Client: The target is a bacterial acylphosphatase.

Target sequence: MSGQKAFQAIVKGRVQGVNFRYYTKLKADELGIKGEVKNLPDGSVYVRAEADEEILKEFQTFISNGPKLARVDDISFTYYSDFKYDLSFKITY

Starting minibinder: EKKTEYYTISVKIQKIEMSGKDEYPVMVVVKNNKTGIITDYDFGFKDKKKAEKVAKLLRKILL

The two are predicted to dock like this:
């Protein structure tokens, strides 16, 4: 059994217009993570990620830090058992 | 950058540090001044000088 996991994250703070989505996608591509990241209308960033548990733990730490221009004030993770993404990690709109 | 009644456009470069090599994305940020919604576009570069040249061109075109 592979230990595949899925989570959703809502990232709050000064997180839009600061390369957060690019920062997230760059790491996701490095780690082979499937999912998406997008800006939400309330100013937060949505992240969904699917990978092995150990990979996701590294990813969660990375996105919690954020790029230099960002200030991550709060981040929440929710775990799921259903998998939606087959191919890659994408910035969506 | 450029600000109108309806939108604000800016072009930015931010160094992003990665474990193997640094990235220098050029970001075009468009803010709708009525709603506050931000749409941003990132163009990735590993060479800082190339990123700077692209940012200069984008500023000429957009601003």
């Amino acid at each position: 059994m592979s230990g595949q996991k899925a989570f959703q994250a809502i990232v709050k703070g000064r997180v839009q217009g600061v390369n957060f989505r690019y920062y997230t996608k760059l790491k996701a591509d490095e780690l082979g993570i499937k999912g998406e990241v997008k800006n939400l209308p309330d100013g937060s960033v949505y992240v969904r990620a699917e990978a092995d548990e150990e990979i996701l733990k590294e990813f969660q730490t990375f996105i919690s830090n954020g790029p230099k221009l960002a200030r991550v004030d709060d981040i929440s993770f929710t775990y799921y058992s259903d998998f939606k993404y087959d191919l890659s990690f994408k910035i969506t709109y | 950058e450029k600000k109108t009644e309806y939108y604000t456009i800016s072009v930015k470069i931010q160094k992003i540090e990665m474990s193997g090599k640094d990235e220098y994305p050029v970001m075009v940020v468009v803010k709708n001044n009525k709603t506050g919604i931000i749409t941003d576009y990132d163009f990735g570069f590993k060479d800082k000088k190339k990123a700077e040249k692209v940012a200069k061109l984008l500023r000429k075109i957009l601003l």

Consultant: Every structure and outcome here is a computer prediction, with nothing measured in a lab.

Client: The first step is I16G, in the binder's first strand. What happens?

Consultant: It underperforms the starting design in silico. I16 rests against the target's N19, Y22 and Y23, and with glycine there the binder has no reliable predicted placement. Losing the side chain probably removes a hydrophobic contact and may also loosen the strand. The starting sequence remains the working design.

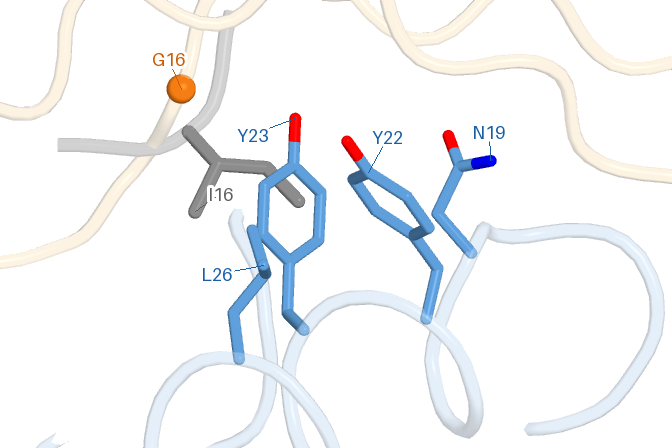
I16G beside target residues N19, Y22, Y23 and L26, with the old side chain gray, the new residue orange and the target's residues blue. These views use one predicted model apiece and draw its polar contacts as dashes; the discussion ignores those that don't recur across predictions.

Client: What about E23F, in the second strand?

Consultant: In silico it is level with the working design. Phenylalanine lies against the target's L26, as glutamate does. Elsewhere, binder M18 gains contact with target Y23, while binder Q14 loses hydrogen bonds to target N19 and the backbone of V18 and L69. Gains and losses may cancel, and the change is not kept.

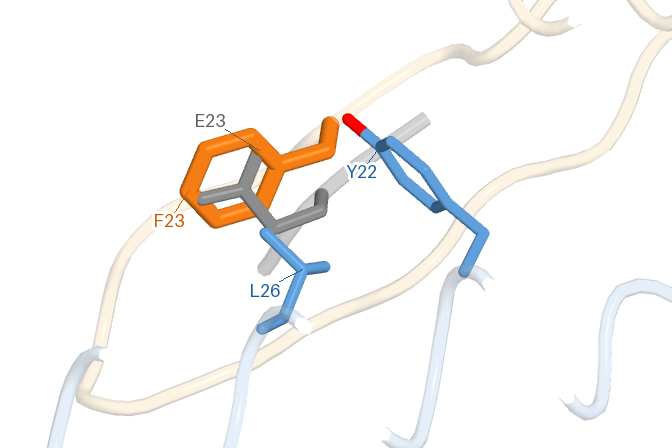
E23F with the target's Y22 and L26.

Client: And K12L+D40Y, in the first and third strands?

Consultant: The pair underperforms in silico and is dropped. Binder K12 only grazes target G17. Binder D40 touches G17 too, but also hydrogen-bonds to target N39 and holds target R21 through a salt bridge and a backbone hydrogen bond. The variant yields no dependable complex. Trading that acid for a bulky ring is the likelier cause, though this step cannot separate the changes.

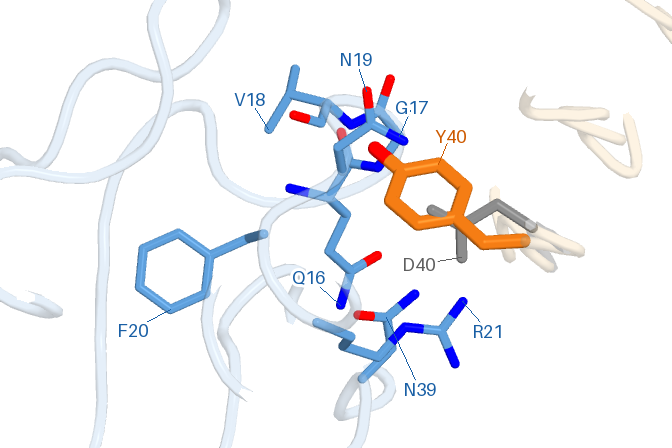
D40Y laid onto the earlier design's pose, near target G17, R21 and N39.

Client: How does K12R do by itself?

Consultant: It makes no real difference in silico. Arginine turns lysine's glancing contact with target G17 into a hydrogen bond to that residue's backbone. A bond from such a flexible side chain may be worth little, and K12 stays.

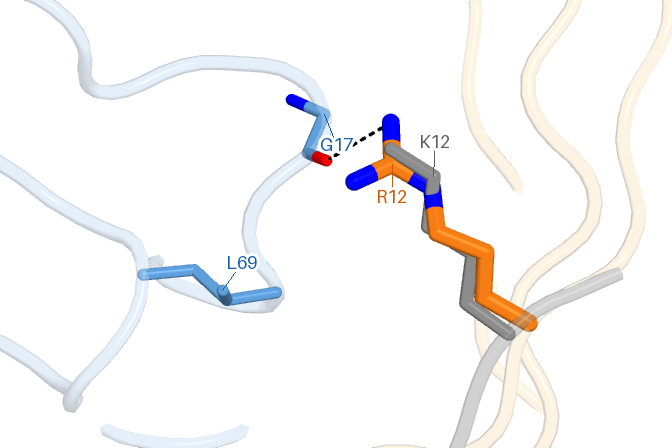
K12R with the target's G17 and L69.

Client: What does I38Y do in the third strand?

Consultant: It roughly ties with the working design in silico. I38 leans on target Q16, whereas tyrosine touches Q16 and G17 and adds backbone hydrogen bonds with Q16 and N39. Binder I37 and T39 also reach target P41 and Y93, respectively. The contacts don't explain why these additions bring no gain. The change is set aside.

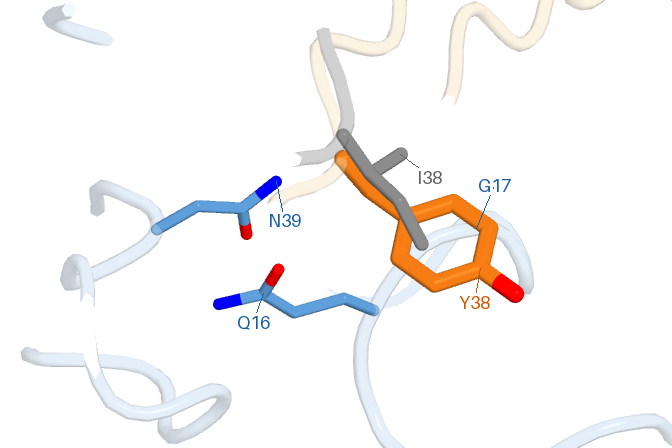
I38Y beside target Q16, G17 and N39.

Client: What about Q14S+E23F, in the first and second strands?

Consultant: That combination outperforms in silico and becomes the working design. Binder Q14 touches target L69 and hydrogen-bonds to N19 and the backbone of V18, K68 and L69. Serine keeps only the N19 bond, and binder F23 still meets target L26. Binder M18, I37 and Y41 gain contacts with target Y23, P41 and Y93, respectively, while binder M27 loses target V18. Since E23F alone is neutral, the serine seems to matter, by itself or together with F23. Perhaps its smaller size lets the sheet settle differently.

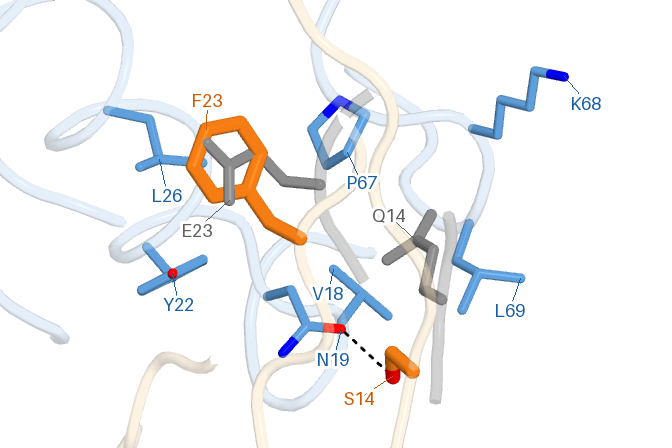
Q14S+E23F among target residues including V18, N19, L26 and L69.

Client: How about D40T+D42A, both in the third strand?

Consultant: It underperforms by a wide margin in silico, so both aspartates stay. In the working design, D40 forms a salt bridge with target R21, a hydrogen bond with N39, and backbone-mediated hydrogen bonds with G17, R21 and Y93. Binder D42 hydrogen-bonds to target N19 and lies against Y22. Without them no credible complex emerges, probably because this polar network is disrupted, though each change's share is unknown.

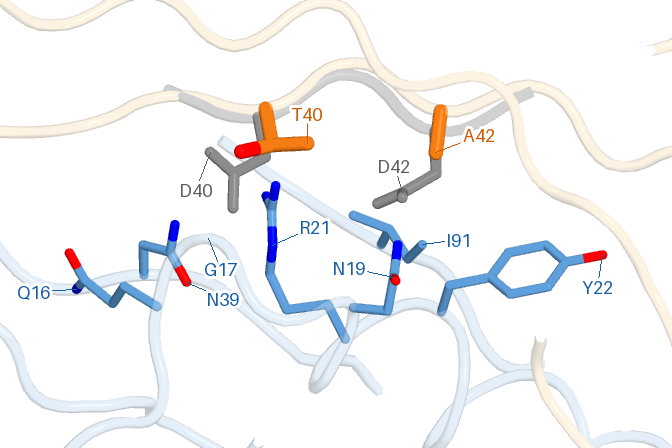
D40T+D42A overlaid on the earlier design's pose, with target G17, N19, R21, Y22 and N39.

Client: And D42S alone?

Consultant: The result in silico is about even, and the change is not adopted. Serine still touches target Y22 but gives up the N19 hydrogen bond, and binder D40 loses its bond to target N39. Position 42 apparently does not need a charge. That casts suspicion on D40T in the previous step, although alanine need not behave like serine.

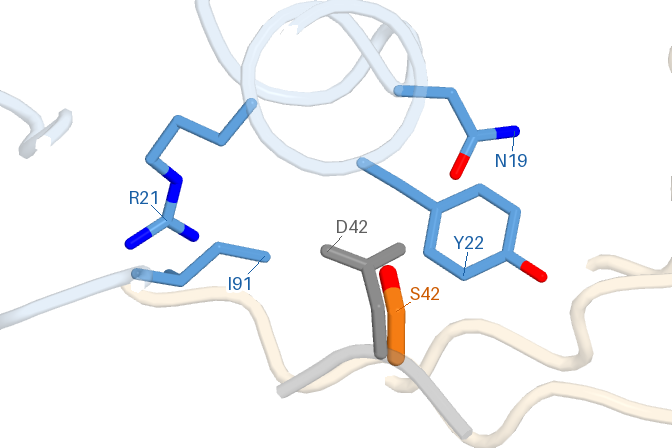
D42S near the target's N19, R21 and Y22.

Client: How does I16L+F45I fare, in the first and third strands?

Consultant: It underperforms in silico, so the working design stands. Leucine reaches the same target residues as I16, namely N19, Y22 and Y23, and binder position 45 only brushes target Y22 with either side chain. Elsewhere, binder M18 loses contact with target Y23. Leucine's different branching may fit the tyrosines less snugly, or F45 may support the binder's own fold. The two effects can't be told apart here.

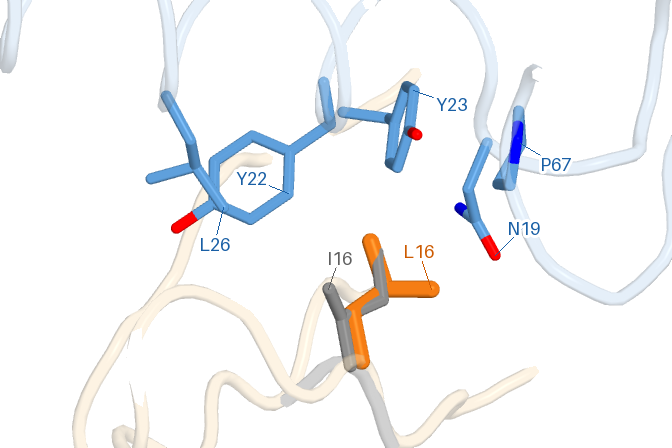
I16L with the target's N19, Y22, Y23 and L26.

Client: What comes of D40K?

Consultant: It heavily underperforms in silico and is discarded. The aspartate, with its salt bridge and hydrogen bonds, gives way to a long, positive side chain, and the binder can no longer be placed with confidence. Lysine would sit near the target's R21, also positive, so repulsion is plausible. Every variant so far that lacks D40 fares worse, which fits a need for that acid.

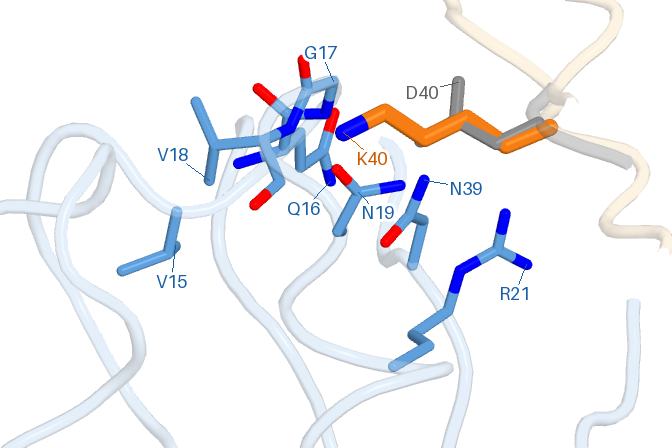
D40K superimposed on the earlier design's pose, beside target G17, R21 and N39.

Client: What about S19H+D42W, in a loop and the third strand?

Consultant: In silico this pair underperforms severely, and neither change is kept. Binder S19 hydrogen-bonds to target E30, and binder D42 sits against target N19 and Y22. The variant has no trustworthy pose from which to read new contacts. Tryptophan may be too large for a site that accepts aspartate or serine, but the histidine could also be responsible.

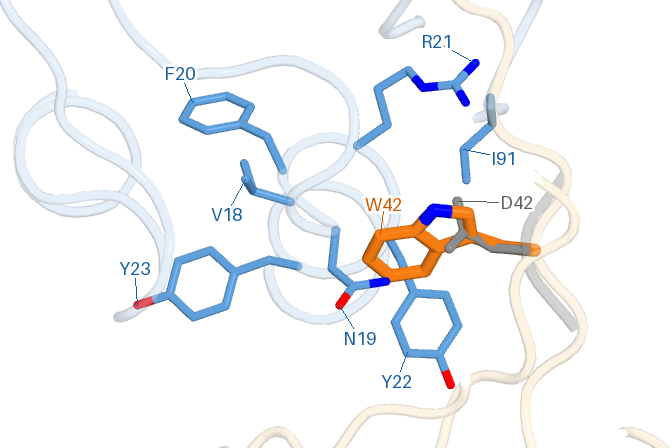
D42W placed on the earlier design's pose, near target N19, R21 and Y22.

Client: What does I16N do?

Consultant: It greatly underperforms in silico, and I16 stays. Isoleucine nestles against target N19, Y22 and Y23, whereas asparagine leaves the binder's placement uncertain. Asparagine is similar in size but polar, and burying an amide without hydrogen-bond partners is costly. Taken with the glycine and leucine variants, this suggests that the site favors a hydrophobic side chain, perhaps of isoleucine's particular shape.

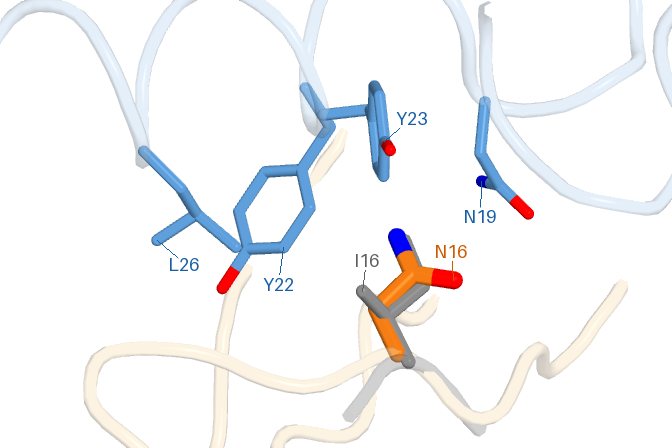
I16N laid over the earlier design's pose, with target N19, Y22, Y23 and L26.

Client: And Y41E, in the third strand?

Consultant: By a large margin it outperforms in silico, and it joins Q14S and E23F in the working design. Binder Y41 rests on target Y93, and glutamate replaces that contact with a hydrogen bond. Binder M27 regains target V18 and binder D40 presses against target G17, while binder I16 and I37 lose touch with target N19 and P41, respectively. A carboxylate is a good hydrogen-bond acceptor, and its charge may also suit the neighborhood of target R21, although no salt bridge from E41 is predicted.

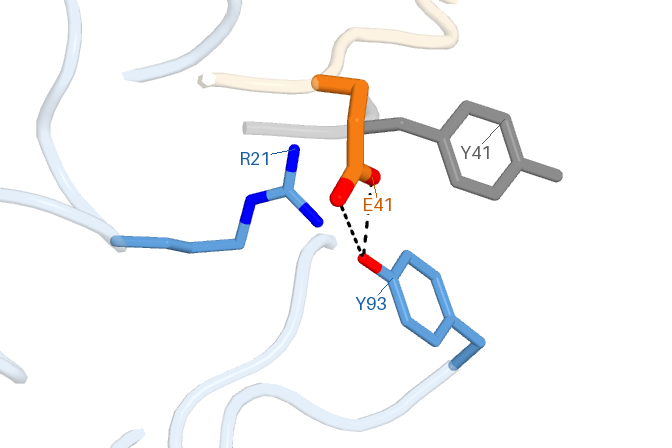
Y41E beside the target's R21 and Y93.

Client: What happens with S14V?

Consultant: It underperforms sharply in silico, so the serine remains. S14 hydrogen-bonds to target N19, while valine cannot and touches target L69 instead. Both glutamine and serine can offer N19 a polar partner, and a hydrophobic contact seems a poor substitute. Valine's branched side chain may also crowd the site.

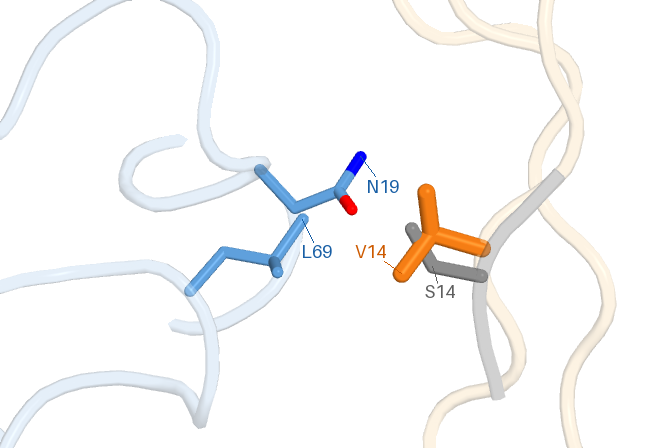
S14V with target N19 and L69.

Client: How about M27R, in the second strand?

Consultant: This one underperforms in silico and is left out. Methionine lies across target G17, V18 and N19. Arginine still touches V18 and hydrogen-bonds to N19 and the backbone of G17, and binder I16 regains contact with target N19. The new bonds may not repay the cost of drawing a charged group out of water and against this loop.

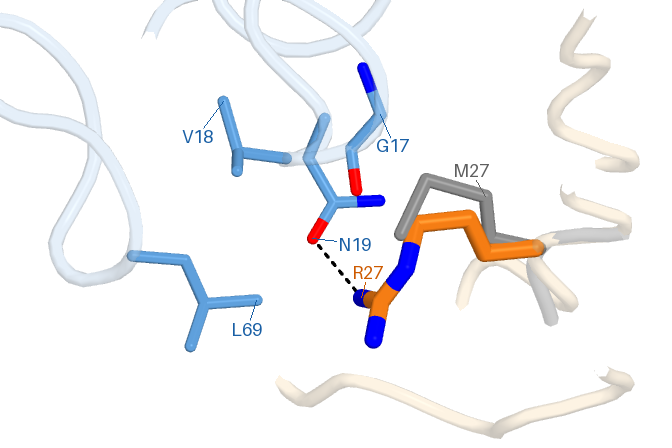
M27R near target G17, V18, N19 and L69.

Client: And M18V, in the first strand?

Consultant: In silico the variant underperforms, and M18 is retained. Methionine spans target Y23, L26, K27 and F62, while the shorter valine keeps all but Y23. Binder I16 also loses target Y23, though it gains target N19, and binder S19 adds a hydrogen bond to target K27. Leaving Y23 less covered plausibly outweighs those gains.

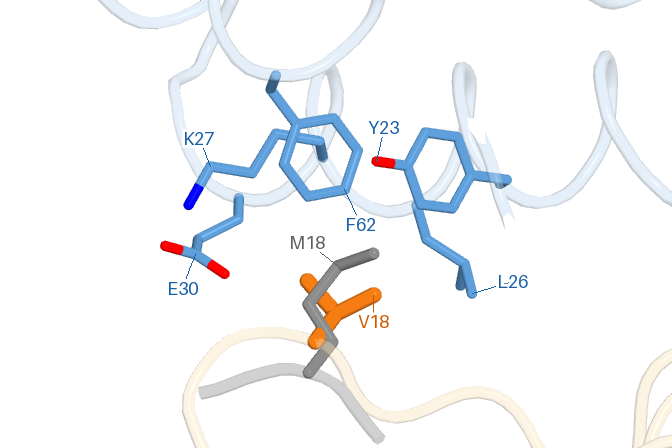
M18V among the target's Y23, L26, K27, E30 and F62.

Client: What comes of M27L?

Consultant: It outperforms the working design in silico and is kept. Where methionine touches target G17, V18 and N19, leucine meets only V18, so the contacts alone don't explain the gain. Leucine is less flexible and may give up less freedom on binding. Alongside the arginine result, this points to a preference for a compact, nonpolar side chain here.

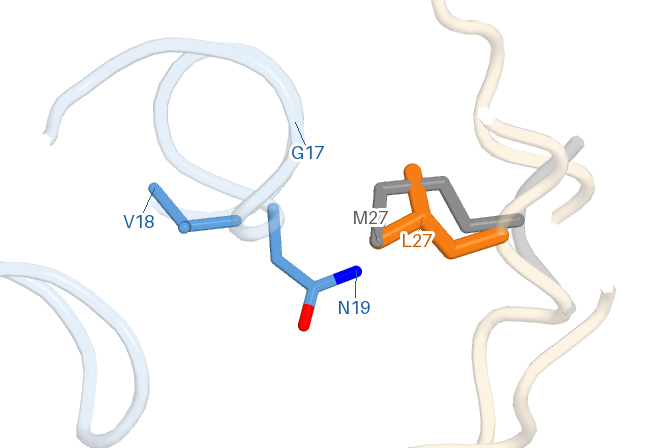
M27L with target G17, V18 and N19.

Client: Which design is best overall?

Consultant: The one carrying Q14S+E23F+M27L+Y41E. It far outperforms the starting design in silico, and its interface is predicted with confidence.

Final sequence: EKKTEYYTISVKISKIEMSGKDFYPVLVVVKNNKTGIITDEDFGFKDKKKAEKVAKLLRKILL

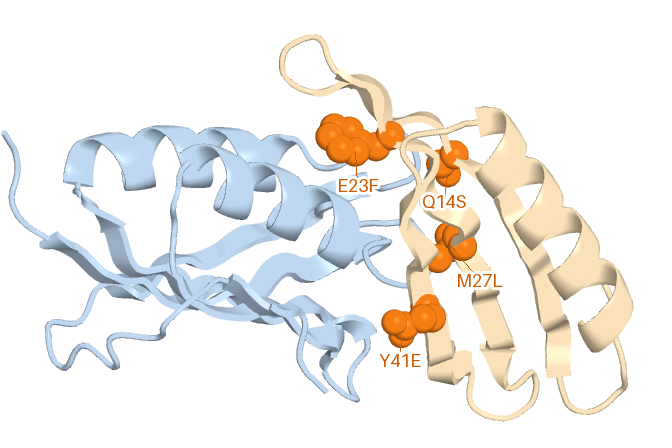
The whole final complex, with the target pale blue, the binder pale orange and the side chains that differ from the start as orange spheres.

Client: So what does this target want from a binder?

Consultant: The predictions favor a sheet that offers hydrophobic side chains to the target's helices and well-placed polar groups around its N19 and R21. On the hydrophobic side, they favor isoleucine at binder position 16 against target Y22 and Y23, and methionine's reach at 18 toward target L26, K27 and F62. Leucine is preferred at binder position 27, against target V18, while binder position 23 appears to tolerate glutamate or phenylalanine.

On the polar side, they favor aspartate at binder position 40, paired with target R21, and glutamate at 41, hydrogen-bonded to target Y93. Binder position 14 does best with a small polar partner for target N19, and binder position 42 accepts aspartate or serine.

They disfavor replacing the binder's D40, or putting glycine or asparagine at 16, valine at 14 or 18, or arginine at 27. Bulk at 42 is also suspect, though it appears only in a paired change. Extra contacts alone are a poor guide, since several variants add hydrogen bonds with no predicted benefit.